# Side-chain swaps in a nanobody against a YdhG-like protein

The target is a YdhG-like domain-containing protein from *Mucilaginibacter*. The site spans loops, helices and strands, mixing aromatic and charged side chains.

Target sequence: MSAKKVKFETVDEYISAFPQTIRETLEKVRHTIQKTAPDALETISYQIPAFTYGRVMLYFAAYKNHYSLTIPHPGKVLETFKDELSVYDISKSTIRFPIDHPFPFDLLASISRFRMEECREK

Starting nanobody: QVQLQESGGGLVQAGGSLRLSCAASGSTFDEFIWTWYRQAPGKQREWVATMPSEFIKFYASSVEGRFTLSRDNAKNTVYLQMNSLKPEDTAVYYCNLRSFGGDYWGQGTQVTVSS

In silico complex, binder last:
């Protein structure tokens, strides 16, 4: 309903707005998803980066104290990776990764691969 | 469920300052996108400023340099500091909060800038 008024047109613009260390992690997050889901399209949605394949595959973002990964319904990501995700704060399909801990790129790759297959199957 | 309450409006002389607050209750956290809009009598609602995160703030060209967004996540509150106010800034100011689960609006707070 609201007209698009917010200023990021690209993921490059979004990432470049951050301090260097956050930017580096966001680029690695972006790269990991691109390699794992090469058919997904990268865009800005809700003023944060998103990857889509027919529907939203996932969103990712950075905040003051954490990174977020959001996997919209429907899907079984949270159920499937329950054990691996047990150490993270999760609510409403958003997984939160503390900035003061190493980001789990291998887990991100596994989640992205799984979620990409969900989006292909519909 | 999120409920928003704006405050801090009032009457001020041109050149003066006001700080608007938008407090959210219910369920909130630092991932929400906070936007201020304003609507002058007889005009369409216009975008003023957006804060997608603590690192990122956008302003309409008509207010850039004069208005500043900030947030206090512990209080679930966003502030709009309005300096160097002009009569053209007279409007009802609305706070909008967007998340994946919804799009929430406050009732607005009146700002009146006399010349």
């Amino acid at each position: 309903m609201s007209a698009k008024k917010v200023k990021f047109e690209t993921v490059d613009e979004y990432i470049s707005a951050f301090p260097q260390t956050i930017r580096e992690t966001l680029e690695k997050v972006r790269h990991t998803i691109q390699k794992t889901a090469p058919d997904a399209l990268e865009t800005i949605s809700y003023q944060i980066p998103a990857f889509t394949y027919g529907r939203v595959m996932l969103y990712f973002a950075a905040y003051k104290n954490h990174y977020s990964l959001t996997i919209p319904h429907p899907g079984k990501v949270l159920e499937t990776f329950k054990d691996e995700l047990s150490v993270y704060d999760i609510s409403k399909s958003t997984i939160r990764f503390p900035i003061d801990h190493p980001f789990p790129f291998d887990l991100l790759a596994s989640i992205s691969r799984f979620r990409m297959e969900e989006c292909r199957e519909k | 469920q999120v409920q928003l309450q704006e405050s801090g409006g009032g009457l001020v002389q041109a050149g003066g300052s006001l700080r608007l607050s938008c407090a959210a209750s219910g369920s909130t956290f630092d991932e929400f996108i906070w936007t201020w809009y304003r609507q002058a009598p007889g005009k369409q609602r216009e975008w003023v400023a957006t804060m997608p995160s603590e690192f990122i703030k956008f302003y309409a060209s008509s207010v850039e340099g004069r208005f500043t967004l900030s947030r206090d996540n512990a209080k679930n509150t966003v502030y709009l500091q309005m300096n160097s106010l002009k009569p053209e800034d007279t409007a009802v100011y609305y706070c909008n909060l967007r998340s994946f689960g919804g799009d929430y609006w406050g009732q607005g707070t009146q700002v009146t800038v006399s010349s």

Numbering is sequential along each chain, rather than by an antibody scheme. All structures and binding outcomes here are computational estimates, and none has been measured.

Initially, the nanobody's CDR1 loop places Glu31 against target His66 and Arg96. CDR2 lays Phe55, Ile56 and Phe58 across the target's N-terminal region, while CDR3 sets Phe100 near target Tyr46. Each step modifies the baseline, the best design so far.

## Step 1: S99L + F100Y

The predicted effect is negative. In CDR3, Ser99 only grazes target Tyr46, whereas Phe100 packs against target Tyr46, Ile48, Tyr59 and Thr70. The variant has no reliable pose; added bulk or a poorly accommodated hydroxyl could be responsible.

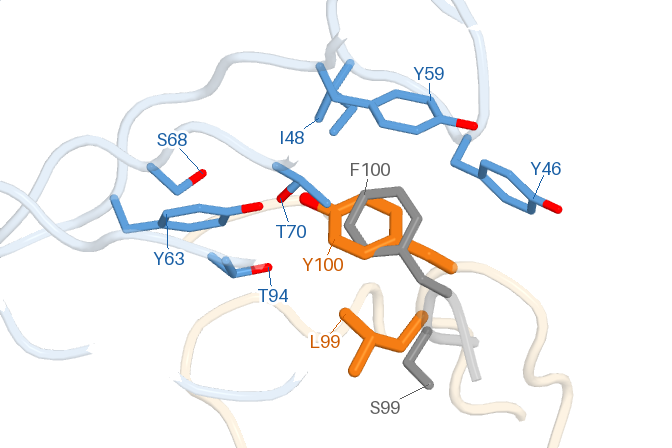
S99L + F100Y near target Tyr46, Ile48 and Tyr59, with old side chains gray, new ones orange and target residues blue. Here and below, any dashes link polar atoms that lie close in one sampled model; only those that persist from model to model count as bonds in the text.

## Step 2: E31Q + T50M

This variant is expected to be a weaker binder. Glu31 hydrogen-bonds to target His66 and forms a salt bridge with target Arg96, which neutral glutamine cannot reproduce. Thr50 in CDR2 has no steady contact. With the new pose uncertain, charge loss is only a plausible cause.

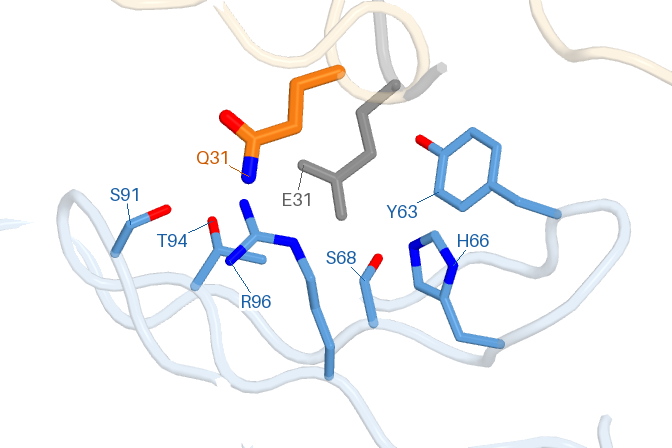
E31Q laid onto the earlier design's pose, near target His66 and Arg96.

## Step 3: E31Q + S99V

Again the predicted effect is negative, and no dependable pose emerges. Glu31 loses its charge, this time alongside a branched replacement for the peripheral Ser99. The recurrence casts suspicion on E31Q without isolating it.

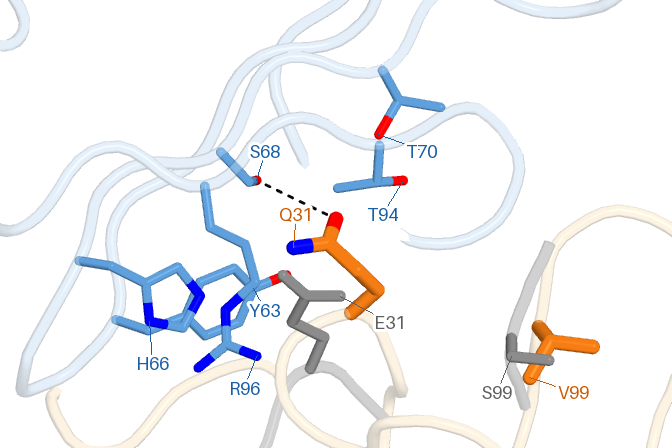
E31Q + S99V with target Tyr63, His66 and Arg96.

## Step 4: F55W + F100G

A weaker binder is expected. Phe55 lies against target Phe18, Pro19, Tyr63 and Lys64, where tryptophan needs more room, while glycine removes the Phe100 ring entirely. Either could explain why the variant cannot be placed confidently.

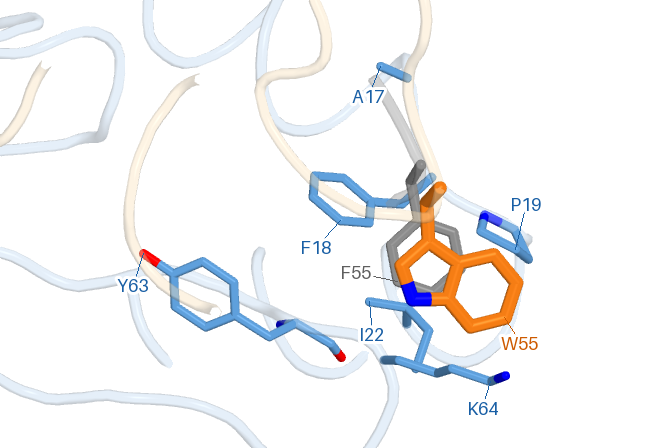
F55W beside target Phe18, Pro19, Tyr63 and Lys64.

## Step 5: E31Q + F58V

The pair has a negative predicted effect. Besides neutralizing Glu31, it shrinks Phe58, whose ring covers target Val6, Lys7 and Phe8. Valine probably reaches less of that loop, although the pose is too uncertain to tell.

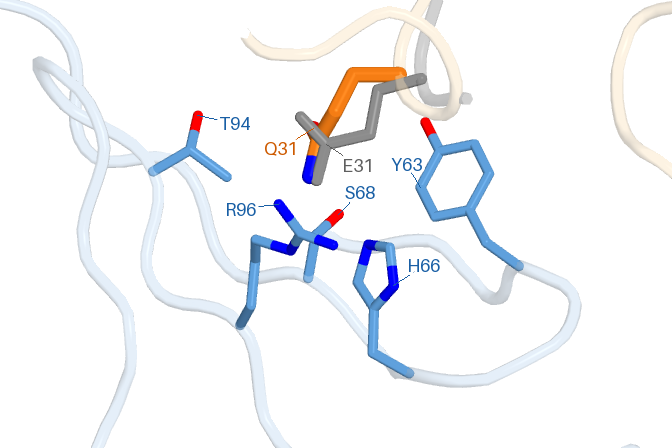
E31Q near target Tyr63, His66 and Arg96.

## Step 6: I33L + F55Y

This design is expected to be a stronger binder and becomes the baseline. In CDR1, Leu33 keeps isoleucine's contact with target Gln47 but loses target Tyr46. Tyr55 retains target Phe18, Pro19 and Lys64, trading Tyr63 for Ile22. The ring may sit better there, though either swap could supply the gain.

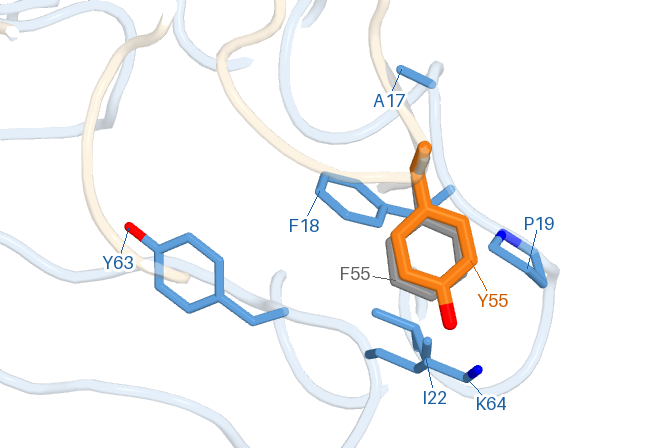
F55Y among target Phe18, Pro19, Ile22 and Lys64.

## Step 7: D30F + F58L

The predicted effect is neutral, so the baseline stands. In CDR1, Phe30 packs against target His66, which aspartate merely brushed, and Glu31 gains a hydrogen bond to target Ser68. Leu58 keeps target Phe8 but loses Lys5, and nanobody Glu64 loses a salt bridge to target Lys4. Gains and losses may cancel.

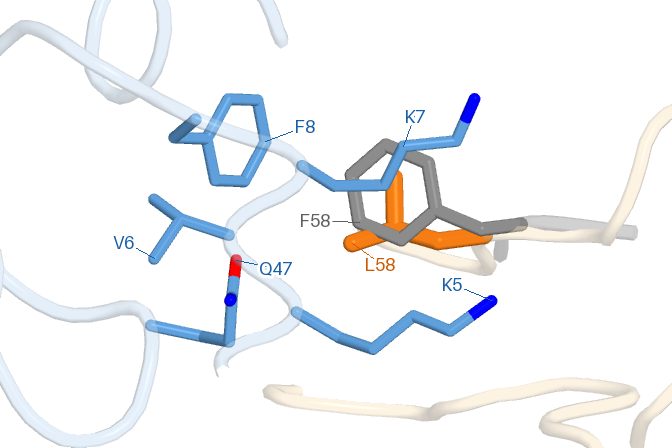
F58L alongside target Lys5 and Phe8.

## Step 8: I56V + R98T

Predicted binding is about the same, and neither swap is kept. Ile56 touches target Phe8, Tyr14, Ala17 and Phe18; the shorter valine reaches only Phe8, which nanobody Pro52 now also contacts. In CDR3, Thr98 meets target Tyr46 as arginine did. The contacts leave unclear why the lost packing costs so little.

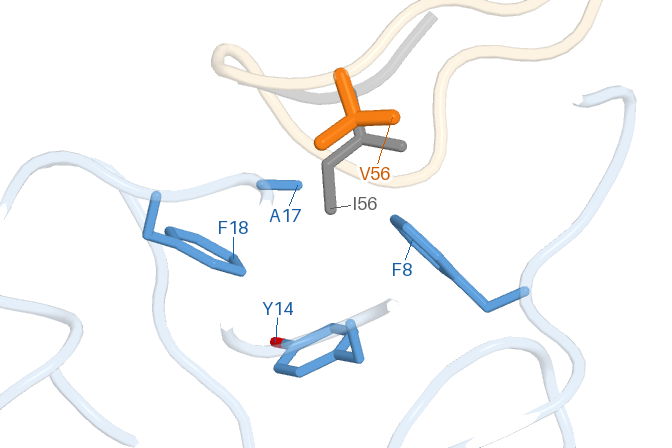
I56V facing target Phe8, Tyr14, Ala17 and Phe18.

## Step 9: F29Y + G102D

The predicted effect is positive, and both swaps join the baseline. Neither original residue makes a steady target contact. Now Tyr29 in CDR1 packs against target Ser91 and Arg96, while Asp102 in CDR3 forms a salt bridge with target Lys92. Nanobody Asp30 also settles against target Tyr63 and His66. Engaging these additional polar residues plausibly helps.

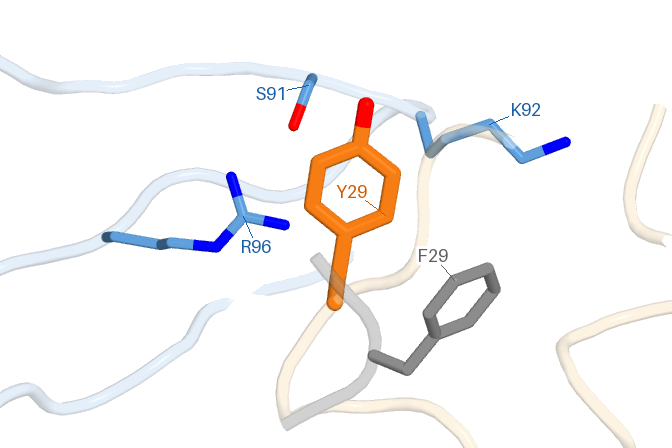
F29Y near target Ser91, Lys92 and Arg96.

## Step 10: P52V + S53N

A stronger binder is expected, making this the new baseline. In CDR2, Val52 preserves proline's contact with target Gln47, and the longer Asn53 adds target Phe18 to serine's contact with target Tyr63. This reach, or a backbone freed from proline, may outweigh two losses: Tyr55 leaves target Lys64, and Phe100 leaves target Ile48.

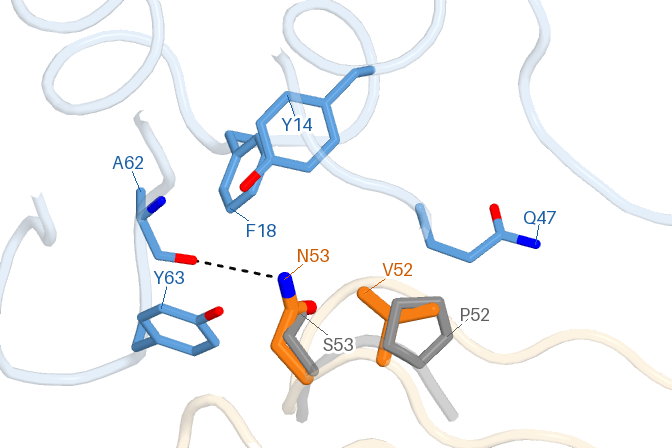
P52V + S53N with target Phe18, Gln47 and Tyr63.

## Step 11: F58L + S99G

Here the predicted effect is negative. Phe58 spans target Lys5 through Phe8 in this baseline, but leucine holds no steady contact. Gly99, like serine, just skims target Tyr46. Lost packing is a likely cause, although F58L was tolerated in step 7, so context or glycine's flexibility may matter.

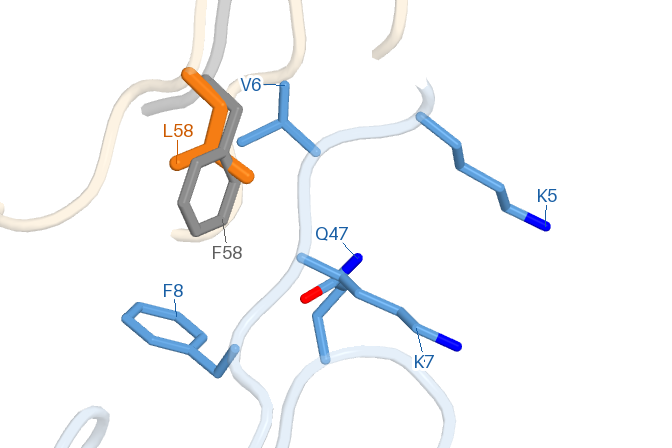
F58L opposite target Lys5, Val6, Lys7 and Phe8.

## Step 12: E31Q + Y55I

The variant is expected to be a much weaker binder. It removes both the charge that pairs with target Arg96 and the ring resting on target Phe18, Pro19 and Ile22. No trustworthy pose results, so the blame cannot be divided.

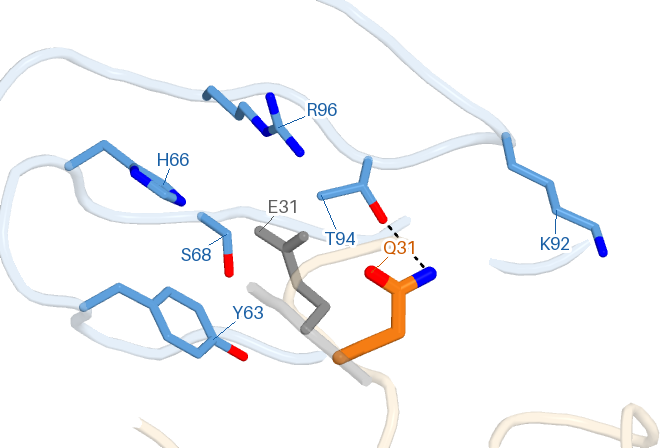
E31Q in the vicinity of target His66 and Arg96.

## Step 13: Y29E + F58W

The predicted effect is strongly negative. Tyr29 no longer has a steady contact in the baseline, whereas Glu29 hydrogen-bonds to target Ser91. Trp58 keeps target Val6, Lys7 and Phe8, exchanging Lys5 for Gln47, and the nanobody's Gly101 backbone gains a hydrogen bond to target Tyr46. These contacts do not explain the decline.

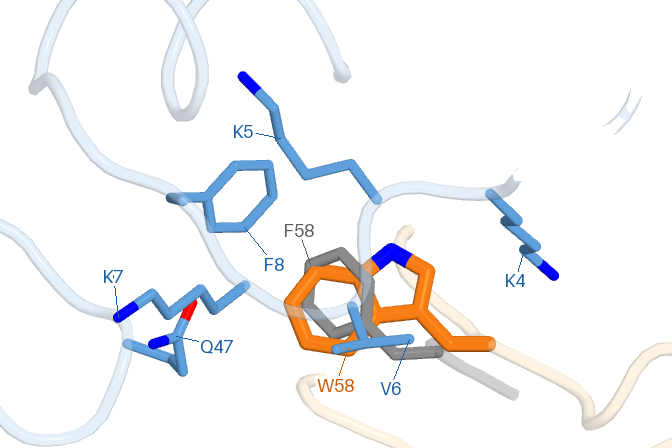
F58W against target Val6, Lys7, Phe8 and Gln47.

## Step 14: F58M + F100L

Replacing both rings is expected to give a weaker binder. Met58 retains only target Val6 from the Lys5–Phe8 stretch, and Leu100 keeps target Tyr46 and Tyr59 but loses Thr70. Both remain hydrophobic, suggesting that shape and breadth matter too.

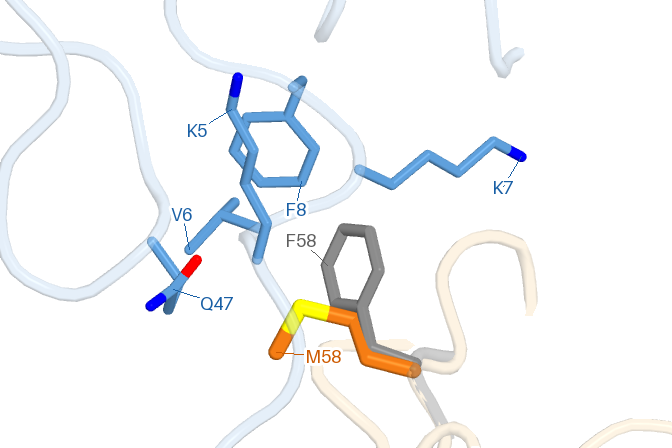
F58M next to target Val6, Lys7 and Phe8.

## Step 15: Y55E + I56M

A much weaker binder is predicted, with no credible pose. Glutamate brings charge to the nonpolar patch around target Phe18, Pro19 and Ile22. Methionine replaces the branched Ile56 with a flexible chain beside target Phe8 and Tyr14. Both may disrupt CDR2 packing.

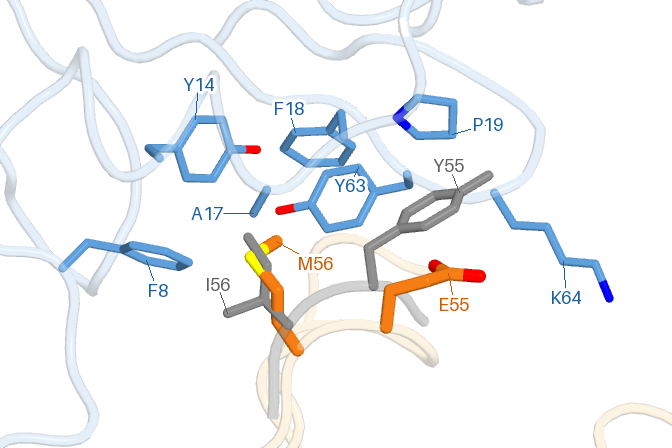
Y55E + I56M near target Phe8, Tyr14, Phe18 and Pro19.

## Step 16: L33M + N53G

These swaps have a large negative predicted effect. Met33 still meets target Gln47, but Gly53 loses target Phe18 and scarcely reaches Tyr63. Although Phe100 regains target Ile48, Val52 leaves target Gln47 and Ile56 leaves target Ala17, suggesting that glycine loosens CDR2.

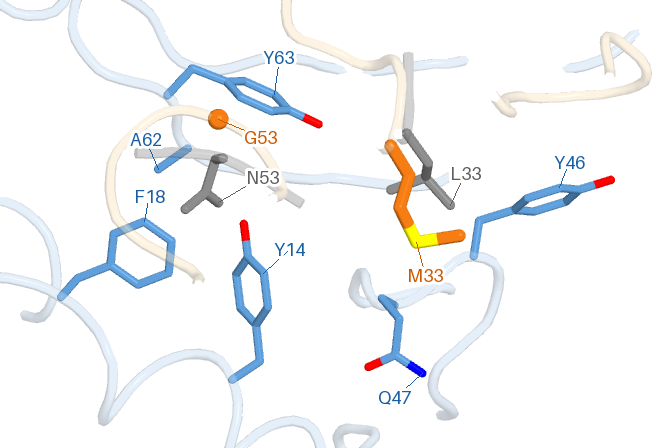
L33M + N53G with target Phe18, Gln47 and Tyr63.

## Step 17: F58I + D102G

The result is expected to be a weaker binder. Ile58 keeps target Val6 and Lys7 but loses Lys5 and Phe8, while Gly102 gives up the salt bridge to target Lys92. Either loss could contribute.

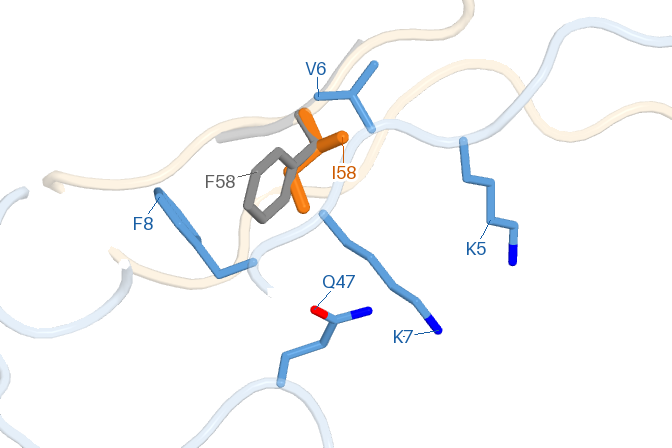
F58I beside target Lys5, Val6, Lys7 and Phe8.

## What this target wants from a binder

The best design comes from step 10 and carries F29Y + I33L + P52V + S53N + F55Y + G102D. It is expected to be a much stronger binder than the start, and its interface is modelled with confidence.

Final nanobody: QVQLQESGGGLVQAGGSLRLSCAASGSTYDEFLWTWYRQAPGKQREWVATMVNEYIKFYASSVEGRFTLSRDNAKNTVYLQMNSLKPEDTAVYYCNLRSFGDDYWGQGTQVTVSS

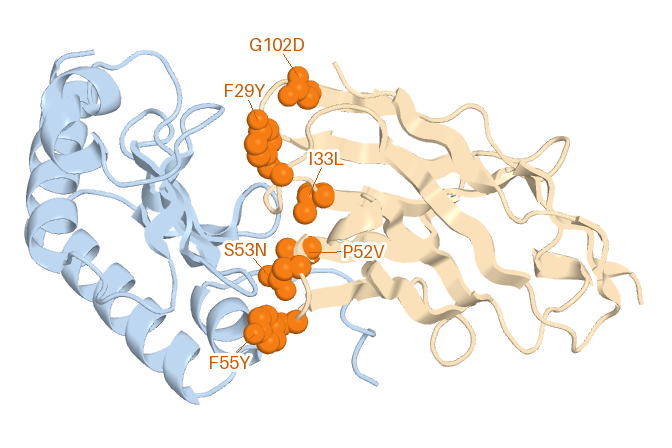
The final complex, with target pale blue, nanobody pale orange and side chains that differ from the start as orange spheres.

The predictions favor a closely packed CDR2, with Asn53 against target Phe18 and Tyr63, Tyr55 over target Phe18, Pro19 and Ile22, and Phe58 along target Lys5 through Phe8. Aliphatic side chains suit nanobody positions 33 and 52, beside target Gln47, and position 56, beside target Phe8. In CDR3, they favor keeping Phe100 against target Tyr46, Tyr59 and Thr70. Two acidic residues complement the target's positive charges: Glu31 pairs with Arg96, and Asp102 with Lys92.

The predictions argue against removing those charges, placing glycine at position 53, or replacing the rings at 55 and 100 with nonaromatic side chains. No substitute for Phe58, larger or smaller, appears in an improved design. Because every swap came with a partner, these preferences remain inferences about individual positions.